# Shaping an antibody's interface with SsgB

The target is the sporulation-specific cell division protein SsgB: MNTTVSCELHLRLVVSSESSLPVPAGLRYDTADPYAVHATFHTGAEETVEWVFARDLLAEGLHRPTGTGDVRVWPSRSHGQGVVCIALSSPEGEALLEAPARALESFLKRTDAAVPPGTEHRHFDLDQELSHILAES

The starting design is an antibody Fv: VH: QVQLVQSGAEVKKPGASVKVSCKASGYNFKYEDINWVRQATGQGLEWMGWIFPSSGETGYAQKFQGRVTMTRNTSISTAYMELSSLRSEDTAVYYCARLVISLFGKHRLYWGQGTTVTVSS VL: QSVLTQPPSVSAAPGQKVTISCSGSSSNIGRFSVSWYQQLPGTAPKLLIYDDNKRPSGIPDRFSGSKSGTSATLGITGLQTGDEADYYCGTLDLTGIFYLVFGGGTKLTVL

The site lies mostly on SsgB's strands, where Val15, Leu21, Pro22 and Pro24 offer nonpolar surface near His10 and Arg12. It also takes in the loop around Thr43 and the stretch from Ser90 to Ala95. Antibody residues are always marked heavy or light, and all others belong to SsgB. Numbering runs sequentially along each chain.

All structures and outcomes here are computed predictions, untested by experiment.

## Round 1

What happens with threonine in place of heavy Ser54, which hydrogen-bonds to His10 from CDR-H2?

Prediction: The variant ranks worse than the start and has no reliable pose. The extra methyl group may hinder the hydroxyl's approach to His10.

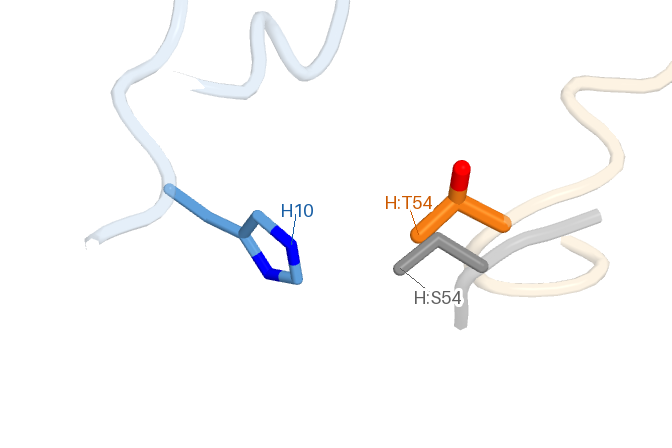
Threonine in place of heavy Ser54 near His10, with the old side chain gray, the new one orange and the target blue. These views use one predicted model apiece and draw its polar contacts as dashes; the description keeps to bonds found in a majority of the models.

## Round 2

Heavy Tyr31 in CDR-H1 rests against Pro24 and His42, while heavy Ile101 in CDR-H3 touches Leu21 and hydrogen-bonds to Thr43 through its backbone. What about leucine in place of heavy Tyr31 and alanine in place of heavy Ile101?

Prediction: Together they are predicted to impair binding, and the pose is uncertain. Both side chains shrink, which may cost packing, but neither can be blamed alone.

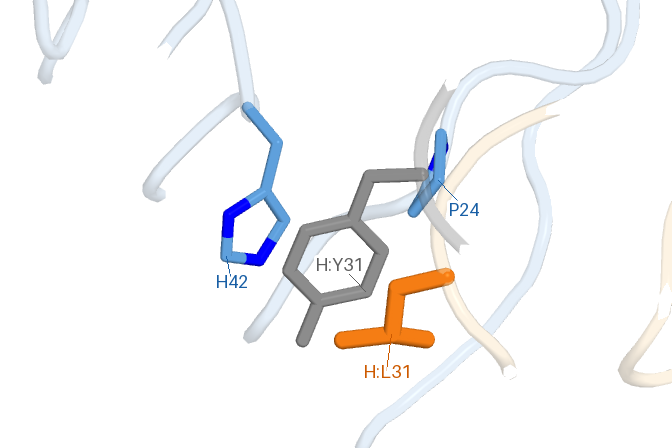
Leucine in place of heavy Tyr31, with Pro24 and His42.

## Round 3

How does proline in place of heavy Tyr31 fare, at that same contact with Pro24 and His42?

Prediction: It ranks worse than the start, with no dependable placement on SsgB. Proline restricts the backbone and may distort CDR-H1.

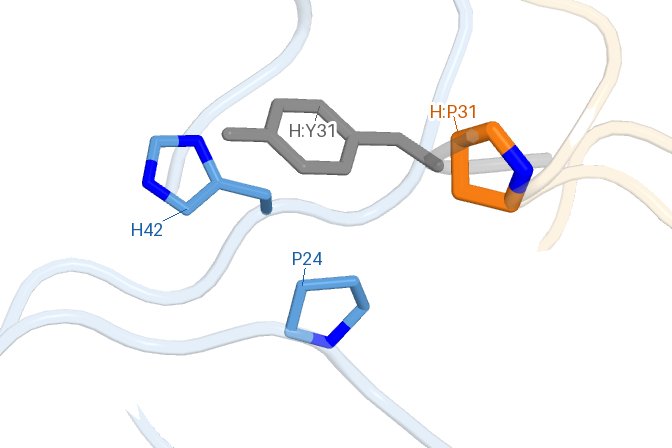
Proline in place of heavy Tyr31, with Pro24 and His42.

## Round 4

Light Arg31 in CDR-L1 grazes Val15, and the backbone of light Gly96 in CDR-L3 hydrogen-bonds to Ser19. What follows from asparagine in place of light Arg31 and leucine in place of light Gly96?

Prediction: The pair ranks worse, leaving the pose unresolved. CDR-L3 may need glycine's flexibility, though the mutations are not tested separately.

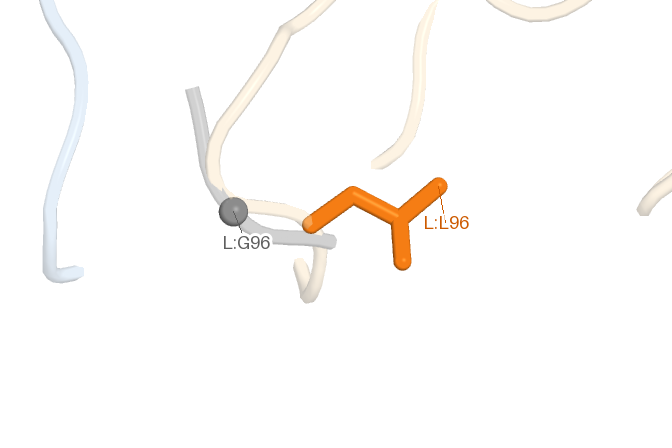
Leucine in place of light Gly96, with no target residue near enough to draw.

## Round 5

What about glycine in place of heavy Ser54, the partner of His10, with asparagine in place of light Ile97, which only brushes Ser19?

Prediction: Modelled binding is impaired and no trustworthy pose emerges, so the start remains the current lead. Losing the serine hydroxyl is a plausible cause, although the light-chain mutation may contribute.

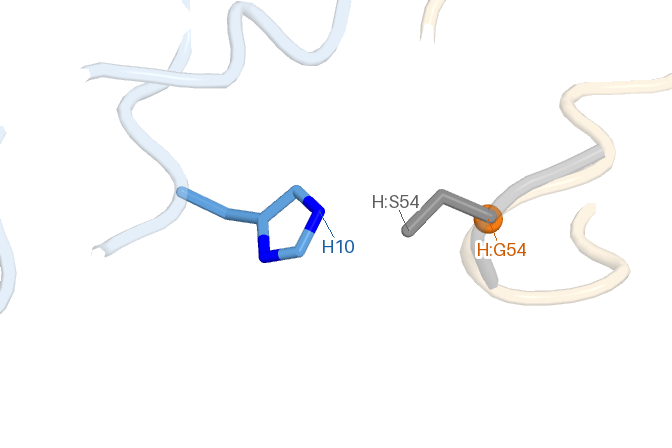
Glycine in place of heavy Ser54 near His10, laid onto the earlier design's pose.

## Round 6

Heavy Asp33 in CDR-H1 scarcely reaches Leu21. What does phenylalanine in place of heavy Asp33 do?

Prediction: It ranks better and becomes the current lead. The ring lies against Leu21 and Pro22, while heavy Ile101 loses its Leu21 contact. This nonpolar patch probably suits an aromatic ring better than a charged carboxylate.

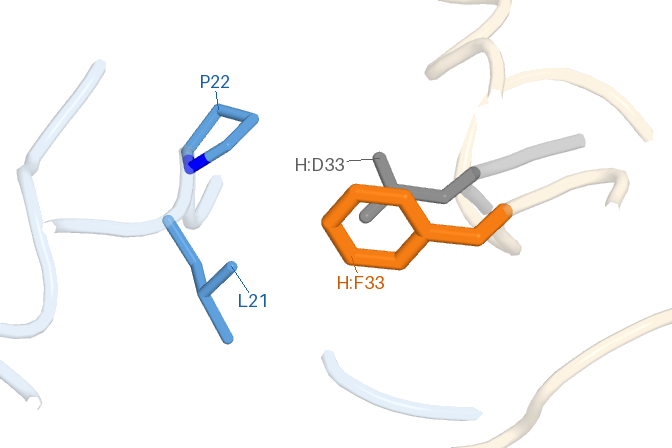
Phenylalanine in place of heavy Asp33, with Leu21 and Pro22.

## Round 7

What comes of glutamate in place of heavy Tyr31, whose ring meets Pro24 and His42?

Prediction: The mutation is predicted to improve binding and is carried forward. Glutamate only grazes Gly44, so its own contacts do not explain the gain. The benefit may come from new packing elsewhere: heavy Trp50 with Leu21, heavy Lys106 with Glu92, and light Leu94 with Ser16.

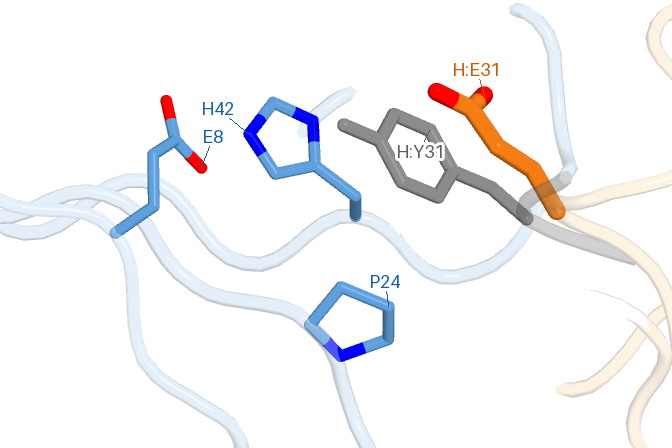
Glutamate in place of heavy Tyr31, with Glu8, Pro24 and His42.

## Round 8

Heavy Phe52 in CDR-H2 covers Pro22 and Pro24. How does isoleucine in place of heavy Phe52 compare?

Prediction: It ranks far worse than the current lead and yields no reliable pose. Isoleucine is also nonpolar, so shape is the likelier problem: it branches next to the backbone and may fit the prolines poorly.

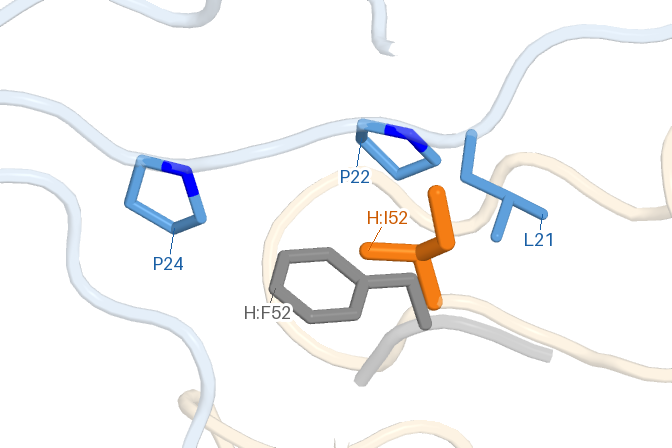
Isoleucine in place of heavy Phe52, laid onto the earlier design's pose, with Leu21, Pro22 and Pro24.

## Round 9

Heavy Phe33 sits against Leu21 and Pro22, while heavy Arg108 has no consistent target contact in the current lead. What about glutamine in place of heavy Phe33 and leucine in place of heavy Arg108?

Prediction: Binding is predicted to be greatly impaired, and the pose is uncertain. Putting a polar group back at the nonpolar patch is a likely cause, in keeping with round 6, though removing the arginine could also matter.

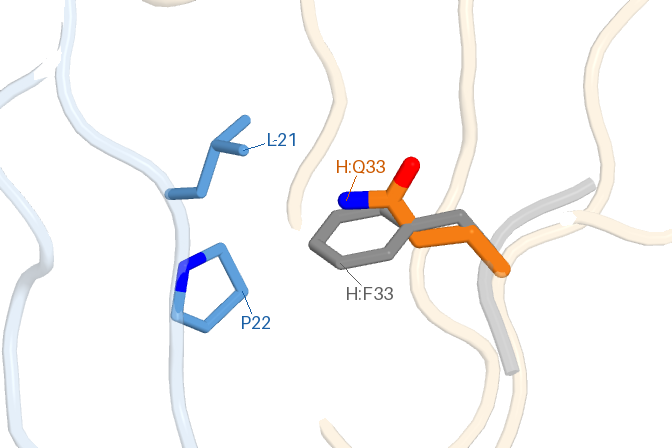
Glutamine in place of heavy Phe33, laid onto the earlier design's pose, with Leu21 and Pro22.

## Round 10

Light Phe98 in CDR-L3 contacts Val15 and Leu21, and its backbone hydrogen-bonds to Ser19. What happens with isoleucine in place of light Phe98?

Prediction: The ranking is about the same, and the current lead stays. Isoleucine keeps those contacts, suggesting that the ring is dispensable. Elsewhere, heavy Glu31 meets His42 and light Leu94 leaves Ser16.

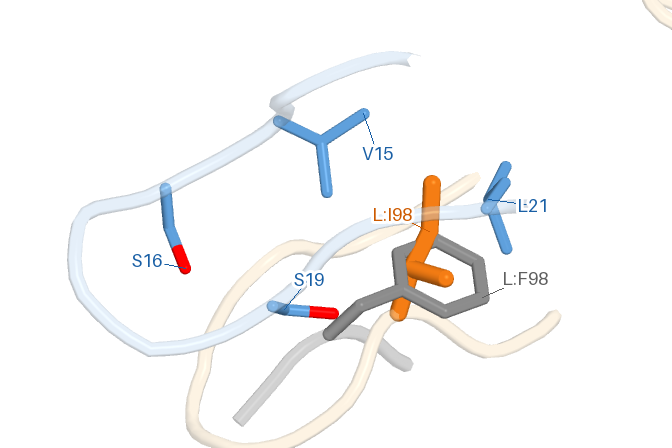
Isoleucine in place of light Phe98, with Val15, Ser16, Ser19 and Leu21.

## Round 11

Heavy Trp50 leans on Leu21, while light Arg31 now makes no lasting target contact. What follows from isoleucine in place of heavy Trp50 and lysine in place of light Arg31?

Prediction: This variant ranks far worse. The isoleucine has no stable hold on SsgB, heavy Phe33 loses Leu21, and heavy Lys106 loses Glu92. The lysine merely brushes Val15, which light Phe32 now contacts. Tryptophan's bulk may support the packing around Leu21, although its effect is not isolated.

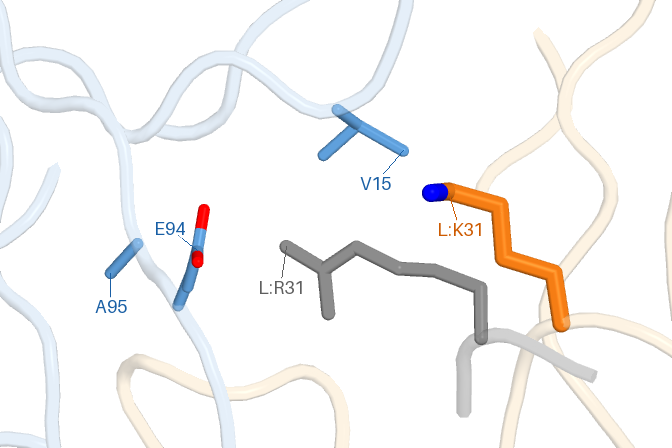
Lysine in place of light Arg31, with Val15, Glu94 and Ala95.

## Round 12

Heavy Phe104 in CDR-H3 lies across Ser90 and Glu92 through Ala95. What does glutamine in place of heavy Phe104 do?

Prediction: It is predicted to impair binding. Glutamine retains only Glu92 and Gly93, and heavy Glu57 loses its packing with Pro22, though heavy Glu31 gains His42. A narrower, polar side chain probably covers this surface less well.

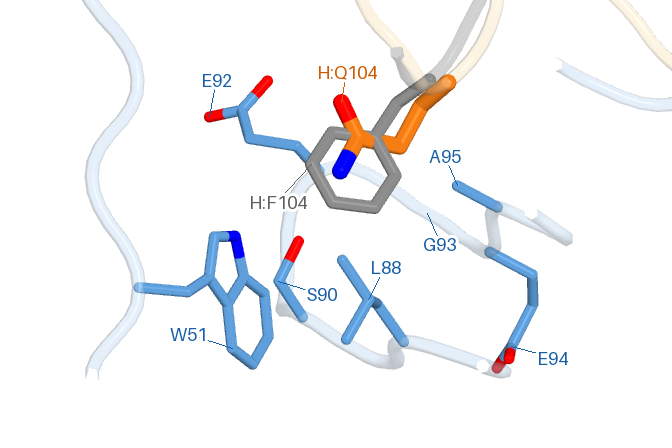
Glutamine in place of heavy Phe104, with Trp51, Leu88, Ser90 and Glu92 through Ala95.

## Round 13

What about methionine in place of heavy Phe104, on that same surface, with tyrosine in place of light Phe98, which engages Val15, Leu21 and Ser19?

Prediction: The pair ranks about level with the current lead and is not kept. Methionine spans Glu92 through Ala95 and trades Ser90 for Leu88, so a long nonpolar chain seems able to stand in for the ring. Tyrosine keeps only Leu21, and light Leu94 loses Val15.

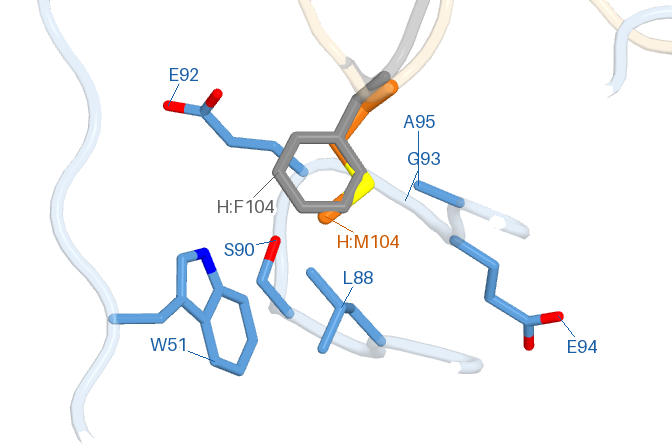
Methionine in place of heavy Phe104, with Trp51, Leu88, Ser90 and Glu92 through Ala95.

## Round 14

What comes of leucine in place of heavy Phe52, over Pro22 and Pro24, with valine in place of light Phe98, at Val15, Leu21 and Ser19?

Prediction: The pair ranks better and becomes the current lead. Leucine keeps both prolines, and valine keeps Val15 and Leu21 without the Ser19 bond. Hydrogen bonds form from heavy Glu31 to His42 and heavy Ser54 to His10, while some packing elsewhere on Val23, Glu92 and Val15 is lost. Leucine branches farther out than isoleucine, which may explain the contrast with round 8, but neither mutation can take sole credit.

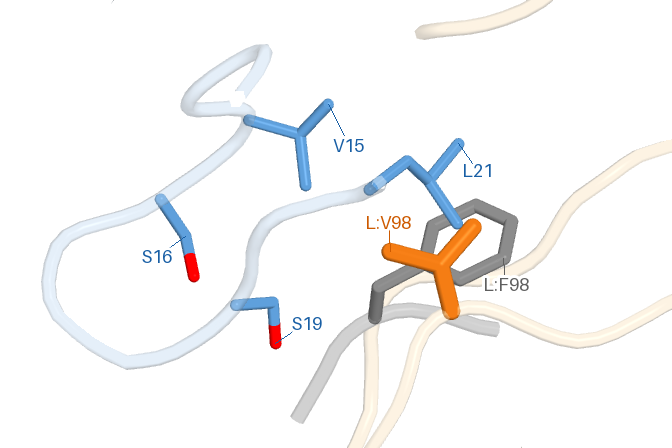
Valine in place of light Phe98, with Val15, Ser16, Ser19 and Leu21.

## Round 15

Heavy Glu31 now touches and hydrogen-bonds to His42, and heavy Val100 in CDR-H3 rests on Gly44. What about tyrosine in place of heavy Glu31 and threonine in place of heavy Val100?

Prediction: Together they are predicted to improve binding, and both are carried forward. Tyrosine again meets Pro24 and His42, while threonine contacts Gly44 and Ala45. Heavy Ile101 regains Leu21 but loses a hydrogen bond to Thr43. Threonine, similar to valine in size but more polar, may suit the loop's exposed backbone. Since glutamate outranks tyrosine in round 7, the reversal is not necessarily helpful by itself.

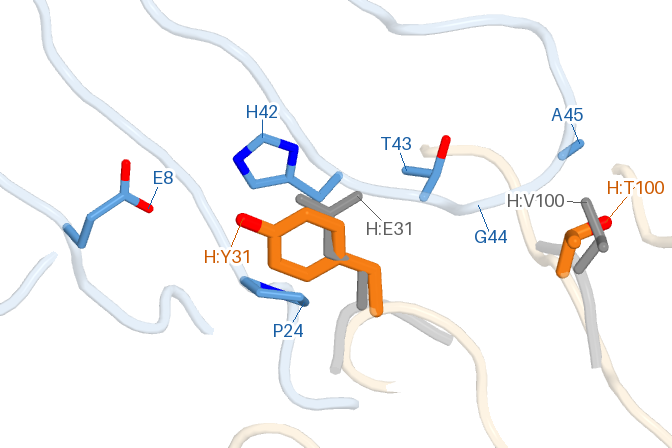
Tyrosine in place of heavy Glu31 and threonine in place of heavy Val100, with Glu8, Pro24 and His42 through Ala45.

## Round 16

Heavy Thr100 lies against Gly44 and Ala45, while heavy Ser102 skims Leu13 and Thr43. How do leucine in place of heavy Thr100 and tyrosine in place of heavy Ser102 fare?

Prediction: They rank far worse. Leucine only grazes Thr43 and Gly44, although tyrosine contacts Thr43 and Glu47 and hydrogen-bonds to the latter. Either larger side chain may spoil the close fit between CDR-H3 and the target loop, outweighing the new bond.

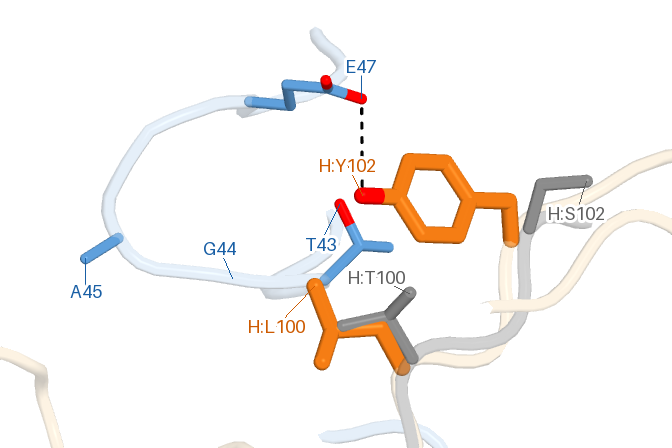
Tyrosine in place of heavy Ser102 and leucine in place of heavy Thr100, with Thr43, Gly44, Ala45 and Glu47.

## Round 17

Heavy Ile101 touches Leu21 and pairs its backbone with that of Thr43. What happens with threonine in place of heavy Ile101?

Prediction: Modelled binding is essentially unchanged, and the current lead stays. The backbone pairing survives and a further hydrogen bond from the backbone to Thr43 appears, perhaps offsetting the loss of packing on Leu21 and of heavy Leu103's contact with Thr43.

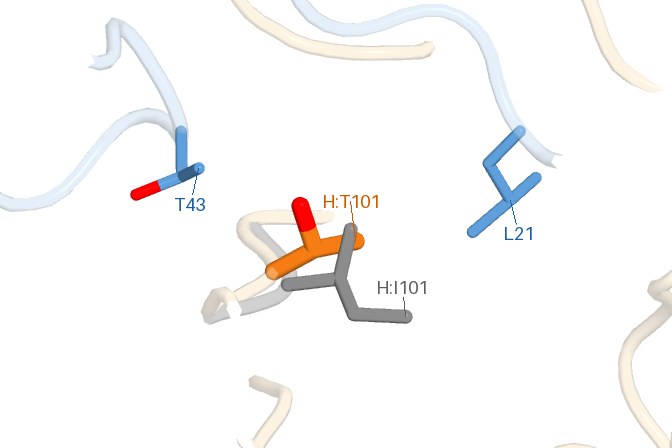
Threonine in place of heavy Ile101, with Leu21 and Thr43.

## What SsgB wants from a binder

The best design overall comes from round 15: VH: QVQLVQSGAEVKKPGASVKVSCKASGYNFKYEFINWVRQATGQGLEWMGWILPSSGETGYAQKFQGRVTMTRNTSISTAYMELSSLRSEDTAVYYCARLTISLFGKHRLYWGQGTTVTVSS VL: QSVLTQPPSVSAAPGQKVTISCSGSSSNIGRFSVSWYQQLPGTAPKLLIYDDNKRPSGIPDRFSGSKSGTSATLGITGLQTGDEADYYCGTLDLTGIVYLVFGGGTKLTVL

It ranks far better than the start, and its interface is confidently predicted. It differs from the start at heavy Phe33, heavy Leu52, heavy Thr100 and light Val98.

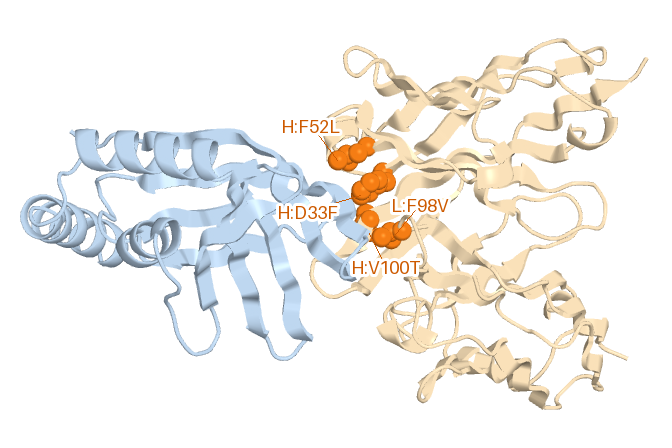
The final complex, with SsgB pale blue, the antibody pale orange and side chains that differ from the start as orange spheres.

The predictions favor nonpolar cover for Leu21, Pro22 and Pro24. Heavy Phe33 has the clearest support, joined by bulky heavy Trp50 and leucine or phenylalanine at heavy position 52. Light position 98 accepts several hydrophobic shapes, while heavy position 104 favors a large nonpolar side chain across Glu92 through Ala95.

Along the Thr43 loop, they favor compact residues at heavy positions 100 and 102, with backbone pairing from isoleucine or threonine at heavy position 101. Tyrosine and glutamate can both serve at heavy position 31. Polar contacts complete the modelled interface: heavy Ser54 with His10, heavy Glu57 with Arg12, heavy Glu32 with Ala45, and the backbone of light Gly96 with Ser19.

Single mutations argue against proline at heavy position 31, aspartate at heavy 33, isoleucine at heavy 52, threonine at heavy 54 and glutamine at heavy 104. Paired mutations warn, less conclusively, against shrinking heavy Trp50, replacing light Gly96 or adding bulk beside the Thr43 loop.